Target, flagellar basal-body rod protein FlgB from Parvularcula: MLPNPSLLGLASAMARHAGHVHAVTADNVARADMRGAKAKEAARFGDALRGEPLQAKESRNPISLDSQLVRMAQNAGRHDAAITVWTKTLDLMRLAAGSPR

Starting binder, a 93-residue minibinder: SDDDEELDELADEIEDIVDEIYAKVKKKRKKKKGKKKGKSKSEEIIEQKADIILLVVKYLRLIKKDDGDDPEEILEILEDLKEKAEEIKEELQ

Predicted complex (target, then binder):
């Protein structure tokens, strides 16, 4: 069951999740040369929205370096979006806090 | 699949609403020409909210395609975002 989050909550969840996905992909790339290493899967977006700690889970799939490098390149947009949404979230909080009750 | 099509349709609707929000803010700034040229605090808040809505919508499109996330949860979030965008648009009249 999802909470009914504020826009700030959604932005925060997005930033946390995007950073998590990026980190999981980078970790897979770093381990791709290890014999027997398995790909880790990122936590779901819903977990971030619920405020849960984001933990990668090891899958049964071996790591394909080529696939992870392609995914890392595709994740550039996710990384930029996370930085941007976090910046905008901070700006929104400053604007809202400028007239506290 | 039906879920993918519904997601894209909702995302498109939200993006259209946000485009209308930007257009309304731009129109109001033209009316203020000569009085106050800069953005008001209220206009800045609205634009930041619109920017965040677009970023979240774009992100939800990506995770729906790539992961085994729950499509019902994603659609629920998109419905909520659509309501938020509509509320912002109504505030601008």
């Amino acid at each position: 069951m999802l909470p009914n989050p504020s826009l700030l909550g959604l932005a925060s969840a997005m930033a946390r999740h995007a950073g998590h996905v990026h980190a999981v992909t980078a970790d897979n790339v770093a381990r791709a040369d290890m014999r027997g290493a398995k790909a880790k899967e990122a936590a779901r977006f819903g977990d971030a929205l619920r405020g849960e700690p984001l933990q990668a889970k090891e899958s049964r799939n071996p790591i394909s370096l080529d696939s992870q490098l392609v995914r890392m390149a595709q994740n550039a947009g996710r990384h930029d979006a996370a930085i941007t949404v976090w910046t905008k979230t901070l700006d929104l909080m400053r604007l809202a806090a400028g007239s506290p009750r | 699949s039906d879920d993918d099509e519904e997601l894209d349709e909702l995302a498109d609707e939200i993006e259209d609403i946000v485009d209308e929000i930007y257009a309304k803010v731009k129109k109001k700034r033209k009316k203020k020409k000569g009085k106050k040229k800069g953005k008001s605090k209220s206009e800045e808040i609205i634009e930041q909210k619109a920017d965040i809505i677009l970023l979240v919508v774009k992100y939800l499109r990506l995770i729906k395609k790539d992961d085994g996330d729950d499509p019902e949860e994603i659609l629920e979030i998109l419905e909520d975002l659509k309501e938020k965008a509509e509320e912002i648009k109504e505030e601008l009249q």

The site is a largely helical surface. The binder's second helix runs along target L95, L92, K88, V85, L7 and M14 toward F45 and R78, while the following loop and third helix reach target F45, L49, R50 and L10. Every structure and binding outcome here is a computer prediction, with nothing measured in an assay. Each round makes edits to the parent, the best binder so far, and is compared with it.

Round 1. Is binding lower or higher after E44→R/E73→S?

Prediction: Lower. Binder position 44 rests against target L95 either way, but the short serine at 73 loses the salt bridge to target R50 and only grazes L2. That lost charge pair is a plausible cause, though the edits are not separated.

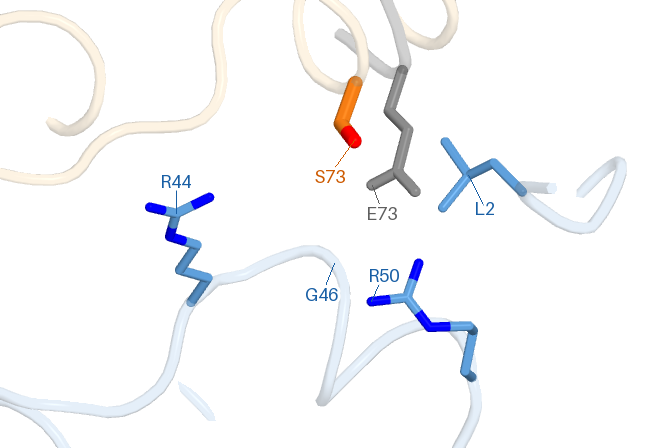
E73→S near target L2 and R50, with the old side chain gray, the new one orange and target residues blue. In every panel, a dashed line is a polar contact in that particular model; the text counts only contacts that most of the models share.

Round 2. Does K41→R/Q48→L/I63→L affect binding?

Prediction: It seems to: binding improves. Binder Q48 touches only target L92, whereas leucine also reaches K88 and D91, offering a nonpolar surface to the carbon portions of those side chains. Arginine at 41 moves a hydrogen bond from the backbone of target L95 to that of G98, and position 63 stays against target F45. The three edits share the credit and enter the parent together.

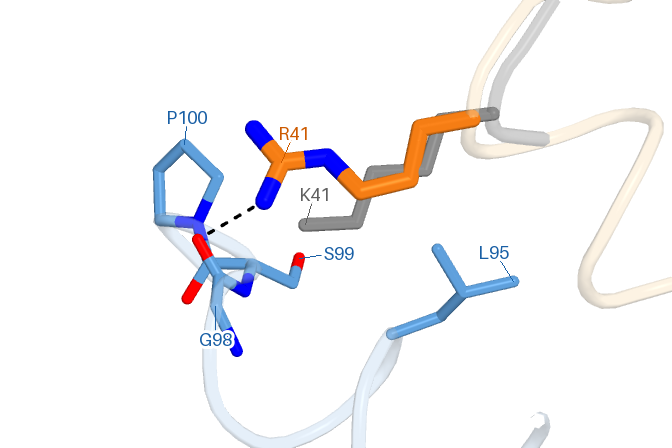
K41→R beside target L95, G98 and S99.

Round 3. Is the L55→M variant better, worse or tied?

Prediction: Worse. Methionine keeps target T84 and V85 and adds A81, but leaves K88, while binder I52 loses V85. Branched leucine may fit this spot more snugly than a flexible, unbranched chain.

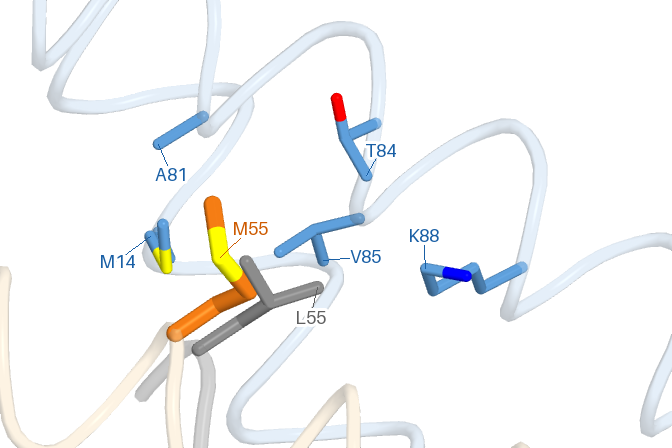
L55→M among target A81, T84, V85 and K88.

Round 4. Which direction does binding move with L55→V/I77→V?

Prediction: Downward. Valine at 55 also trades target K88 for A81, and valine at 77 gives up target L2, F45 and L49 for L10 alone. Both side chains shrink, probably leaving nonpolar surface less well covered.

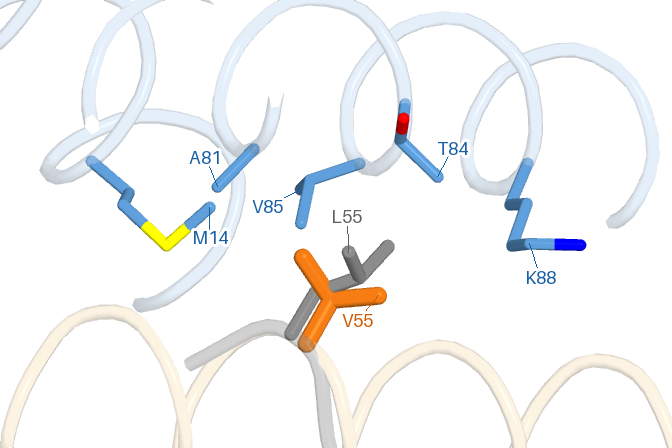
L55→V among target A81, T84, V85 and K88.

Round 5. What verdict describes the effect of I45→F/I52→A/D69→N on binding?

Prediction: Decline. Phenylalanine at 45 adds target A96 to L92 and L95, and asparagine at 69 keeps the hydrogen bond to the target's F45 backbone. Alanine at 52 is the likeliest culprit: isoleucine sits against target L7, V85 and K88, whereas a lone methyl only brushes the first two.

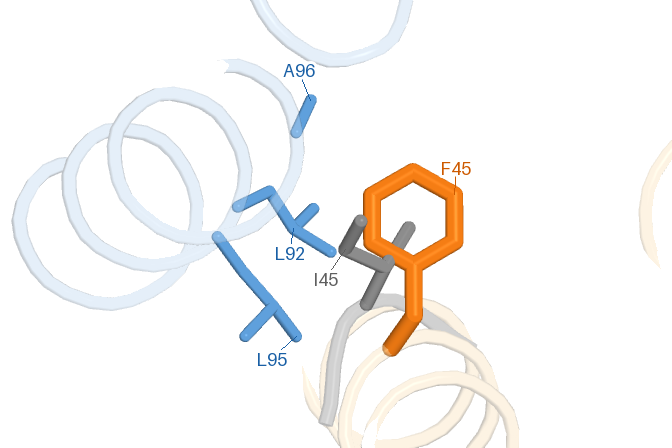
I45→F beside target L92, L95 and A96.

Round 6. How should I53→L/D80→L be rated against the parent?

Prediction: Essentially a lateral move. Leucine at 53 meets target L7 just as isoleucine does. At 80, faint contacts with target N4, P5 and L10 become a firmer one with N4, to no evident benefit. Neither edit is kept.

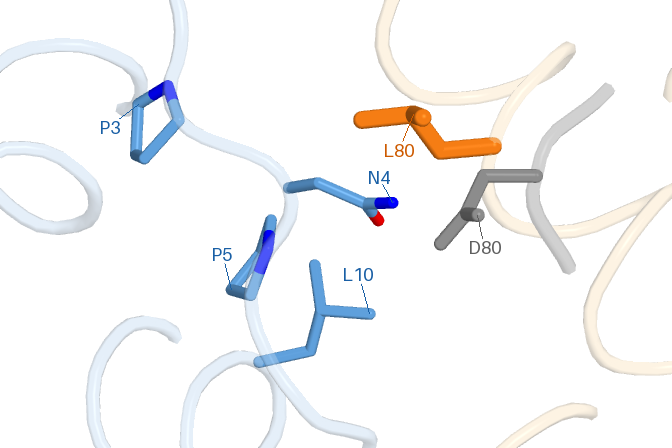
D80→L near target N4, P5 and L10.

Round 7. Is binding lower or higher after D67→Q?

Prediction: Neither; essentially the same. In this parent, binder loop residue D67 has no consistent target partner, and glutamine only skims target R71. The parent stands.

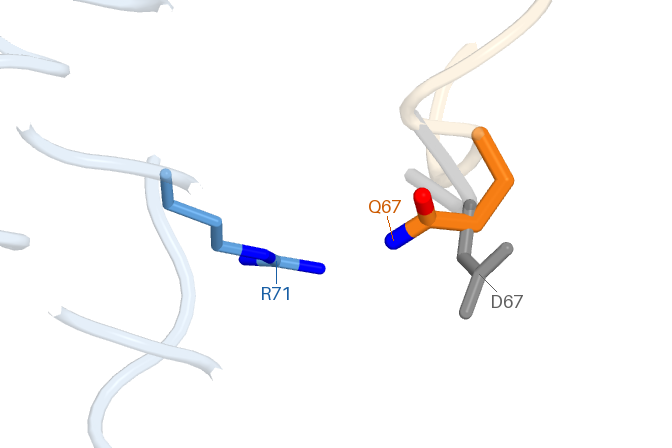
D67→Q near target R71.

Round 8. Does I52→H/L62→I/I77→L affect binding?

Prediction: It seems to: binding weakens sharply. Histidine at 52 forms hydrogen bonds with target T89 and the V85 backbone but abandons L7 and K88. A polar ring may suit this greasy patch poorly. Isoleucine at 62 also exchanges a backbone hydrogen bond to target R78 for simple contact, and leucine at 77 loses target L2, so the blame cannot be assigned to one edit.

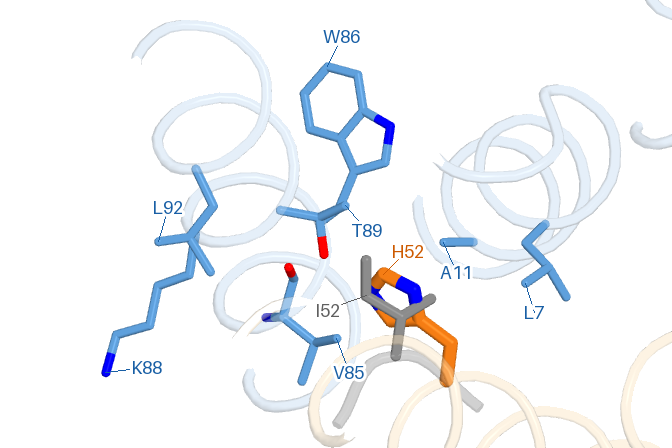
I52→H among target L7, V85, K88 and T89.

Round 9. Is the L62→S variant better, worse or tied?

Prediction: Better. Leucine offers target R78 only a backbone hydrogen bond. Serine keeps it and adds another through its hydroxyl, a natural partner for arginine, which probably explains the gain. Binder L63 also picks up target H17. The edit joins the parent.

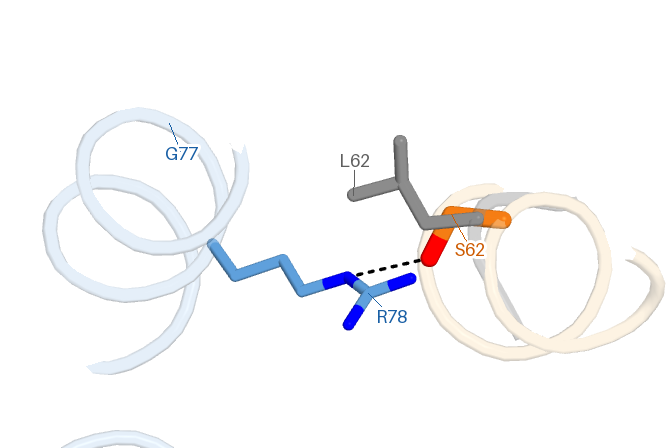
L62→S beside target R78.

Round 10. Which direction does binding move with V56→L/D69→E?

Prediction: Upward. Valine at 56 reaches only target M14, while leucine spans both M14 and L10. In the loop, glutamate keeps the hydrogen bond to the target's F45 backbone and now lies against target R44. Each edit adds one carbon of reach, and either or both may help. Both are carried forward.

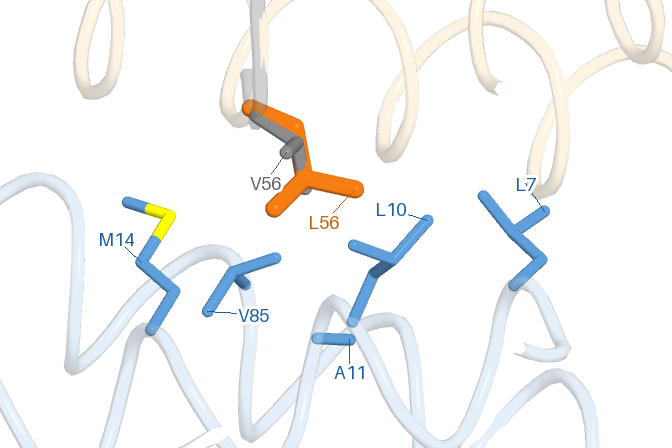
V56→L beside target L10 and M14.

Round 11. What verdict describes the effect of Y59→F/E73→D on binding?

Prediction: Decline. Phenylalanine at 59 still contacts target M14, F45 and R78, but without the hydroxyl it loses hydrogen bonds to H17 and the A18 backbone. Aspartate at 73 preserves the salt bridge to target R50, so suspicion falls mainly on 59.

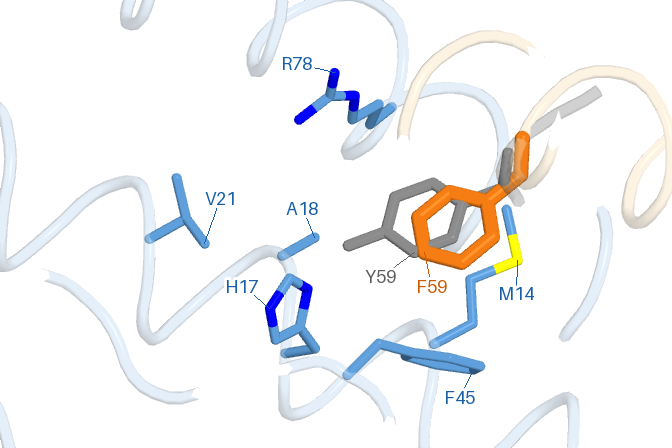
Y59→F among target M14, H17, A18, F45 and R78.

Round 12. How should Y59→F/I77→V be rated against the parent?

Prediction: A downgrade. The same two hydrogen bonds vanish at 59, and valine at 77 makes only glancing contact with target F45 and L49, where isoleucine sits firmly. Either loss could contribute.

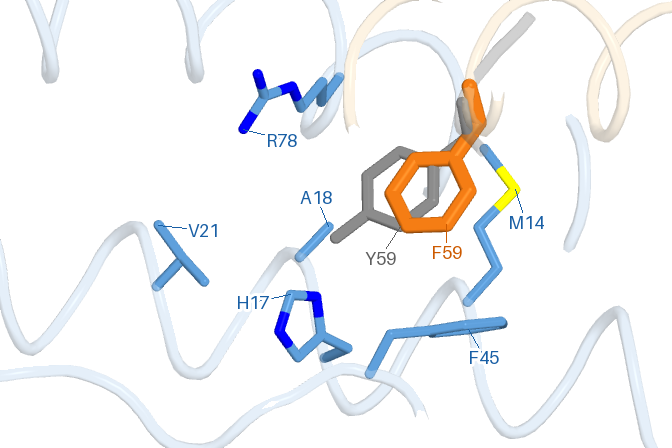
Y59→F near target H17, A18 and F45.

Round 13. Is binding lower or higher after R41→L/Y59→H/D80→H?

Prediction: Lower. Histidine at 59 is polar but shorter than tyrosine, and makes neither hydrogen bond. Leucine at 41 leaves target G98 and S99 for L95. Histidine at 80 gains a hydrogen bond to target N4 and closer contact with P5, yet the combination still falls short.

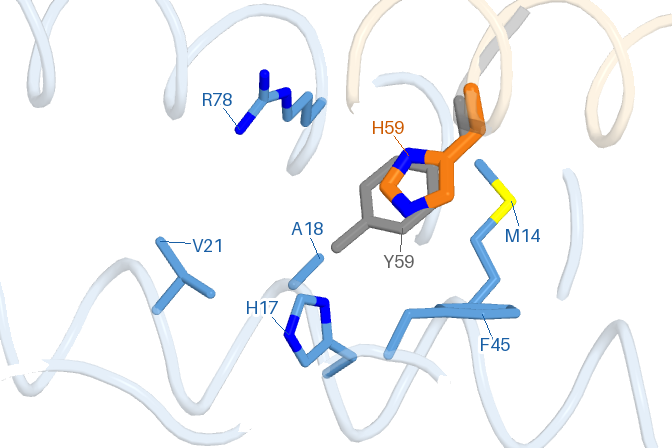
Y59→H among target M14, H17, A18, F45 and R78.

Round 14. Does Y59→F alone affect binding?

Prediction: It seems to: binding weakens. This round isolates the hydroxyl. The ring stays against target M14, F45 and R78, but the bonds to H17 and A18 go, and binder I52 and L55 slip from target V85 and A81, respectively. The hydroxyl may help seat the whole helix.

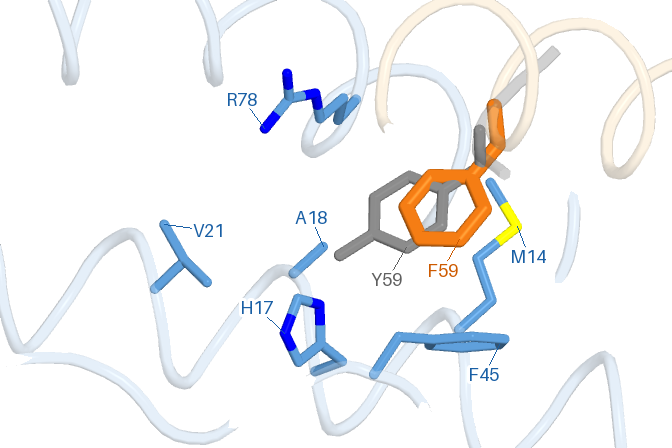
Y59→F beside target M14, H17 and A18.

Round 15. Is the S42→L variant better, worse or tied?

Prediction: Tied. Neither side chain at binder position 42 has lasting contact with the target, so the added nonpolar bulk has nothing there to cover. The parent is unchanged.

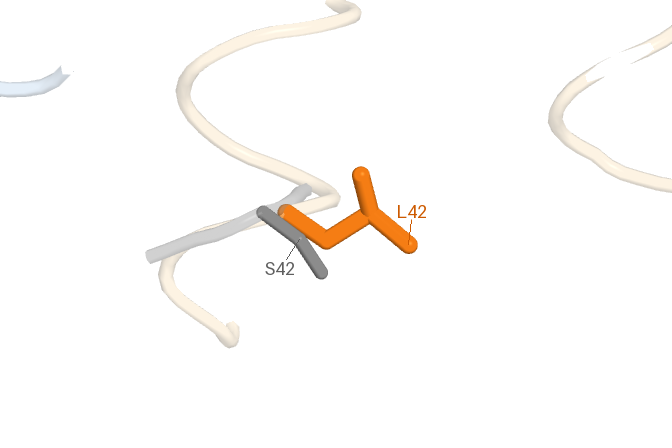
S42→L, with no target residue near enough to draw.

Round 16. Which direction does binding move with L56→F/S62→E?

Prediction: Steeply downward. Phenylalanine at 56 adds target L7, A11 and V85 to its contacts, but binder I52 loses L7 and V85, and binder I53 loses L7. The ring seems to crowd out its neighbours. Glutamate at 62, despite its complementary charge, merely lies against target R78 and loses both of serine's hydrogen bonds. Either edit could drive the drop.

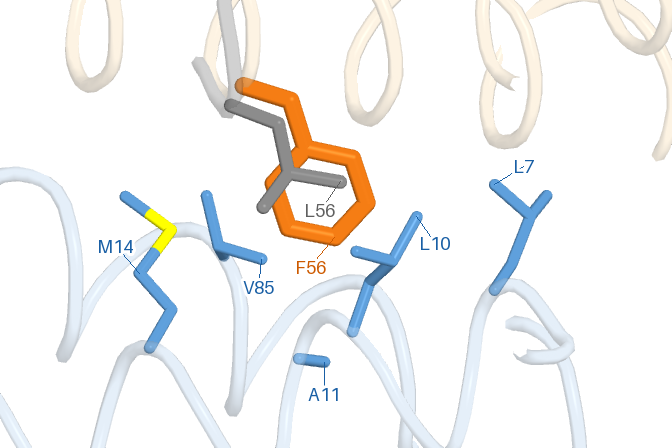
L56→F among target L7, L10, A11, M14 and V85.

Round 17. What verdict describes the effect of Y59→F/G68→S/E72→Q on binding?

Prediction: Decline. Serine at 68 retains glycine's backbone hydrogen bond to target R44, and position 72 has no stable target contact before or after. The missing tyrosine hydroxyl, already costly on its own, is enough to account for the result.

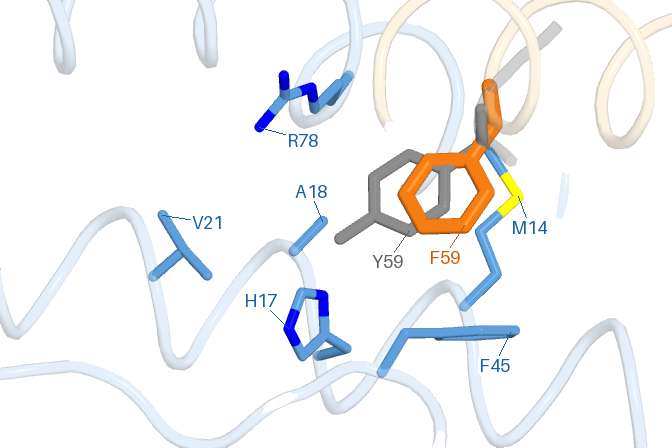
Y59→F near target H17, A18 and R78.

Round 18. How should I45→V/L56→A be rated against the parent?

Prediction: A downgrade. Valine at 45 keeps target L92 and L95, but alanine at 56 holds only target L10 and loses M14. Binder I52 and I53 also lose target L7. Alanine probably leaves underfilled a space that leucine occupies well.

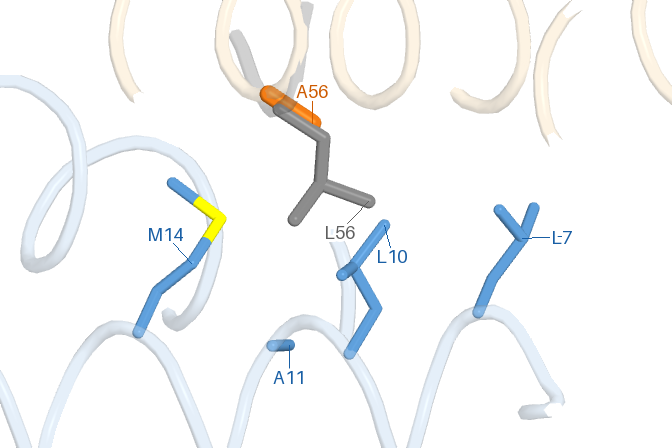
L56→A near target L7, L10 and M14.

Round 19. Is binding lower or higher after L48→Q/Y59→K/I77→L?

Prediction: Much lower. Glutamine at 48 keeps target K88 but loses D91 and L92. Lysine at 59 hydrogen-bonds to target H17, yet loses A18 and R78 and brings a positive charge near that arginine. Binder S62 also loses its backbone bond to R78. Leucine at 77 retains target F45 and L49, so the first two edits are the likelier causes.

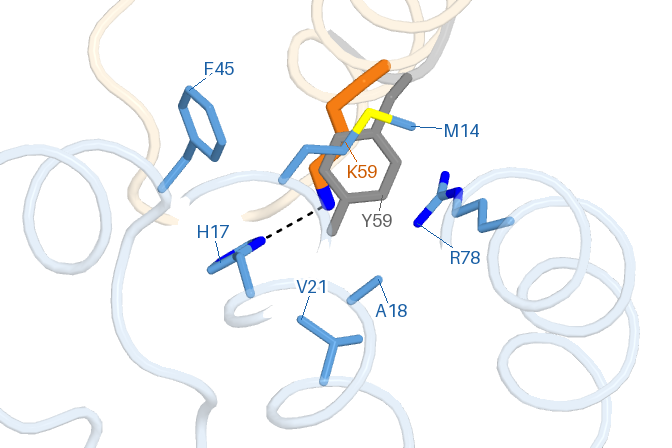
Y59→K among target M14, H17, A18, F45 and R78.

The best design overall is the parent from round 10, carrying K41→R/Q48→L/V56→L/L62→S/I63→L/D69→E. It is predicted to bind far better than the starting binder, with a confidently modelled interface.

Final binder: SDDDEELDELADEIEDIVDEIYAKVKKKRKKKKGKKKGKSRSEEIIELKADIILLLVKYLRSLKKDDGEDPEEILEILEDLKEKAEEIKEELQ

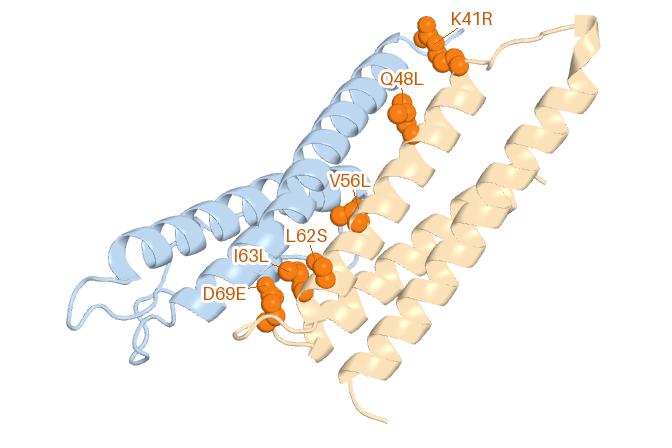
The final complex, with the target pale blue, the binder pale orange and side chains that differ from the start as orange spheres.

The predictions favor a stripe of medium-sized aliphatic side chains along the binder's second helix: I45 and L48 against target L92, I52 against target L7 and V85, L55 against target T84 to K88, and L56 across target L10 and M14. On the third helix, I77 covers target F45 and L49.

They also favor well-placed polar groups. The clearest cases, each supported by a single edit, are tyrosine at 59, bonding to target H17 and A18, and serine at 62, bonding to target R78. Around these, binder D51, D66, D67 and E73 pair with target K88, R78, R71 and R50, respectively, although the role of D67 is uncertain.

The modelled results argue against replacing Y59 or putting methionine at 55. With less certainty, because the edits come in groups, they disfavor alanine or a ring at 52 or 56, valine at 55 or 77, glutamate at 62, and losing the acid at 73. Extra nonpolar bulk at peripheral positions such as 42 and 80 brings no predicted gain.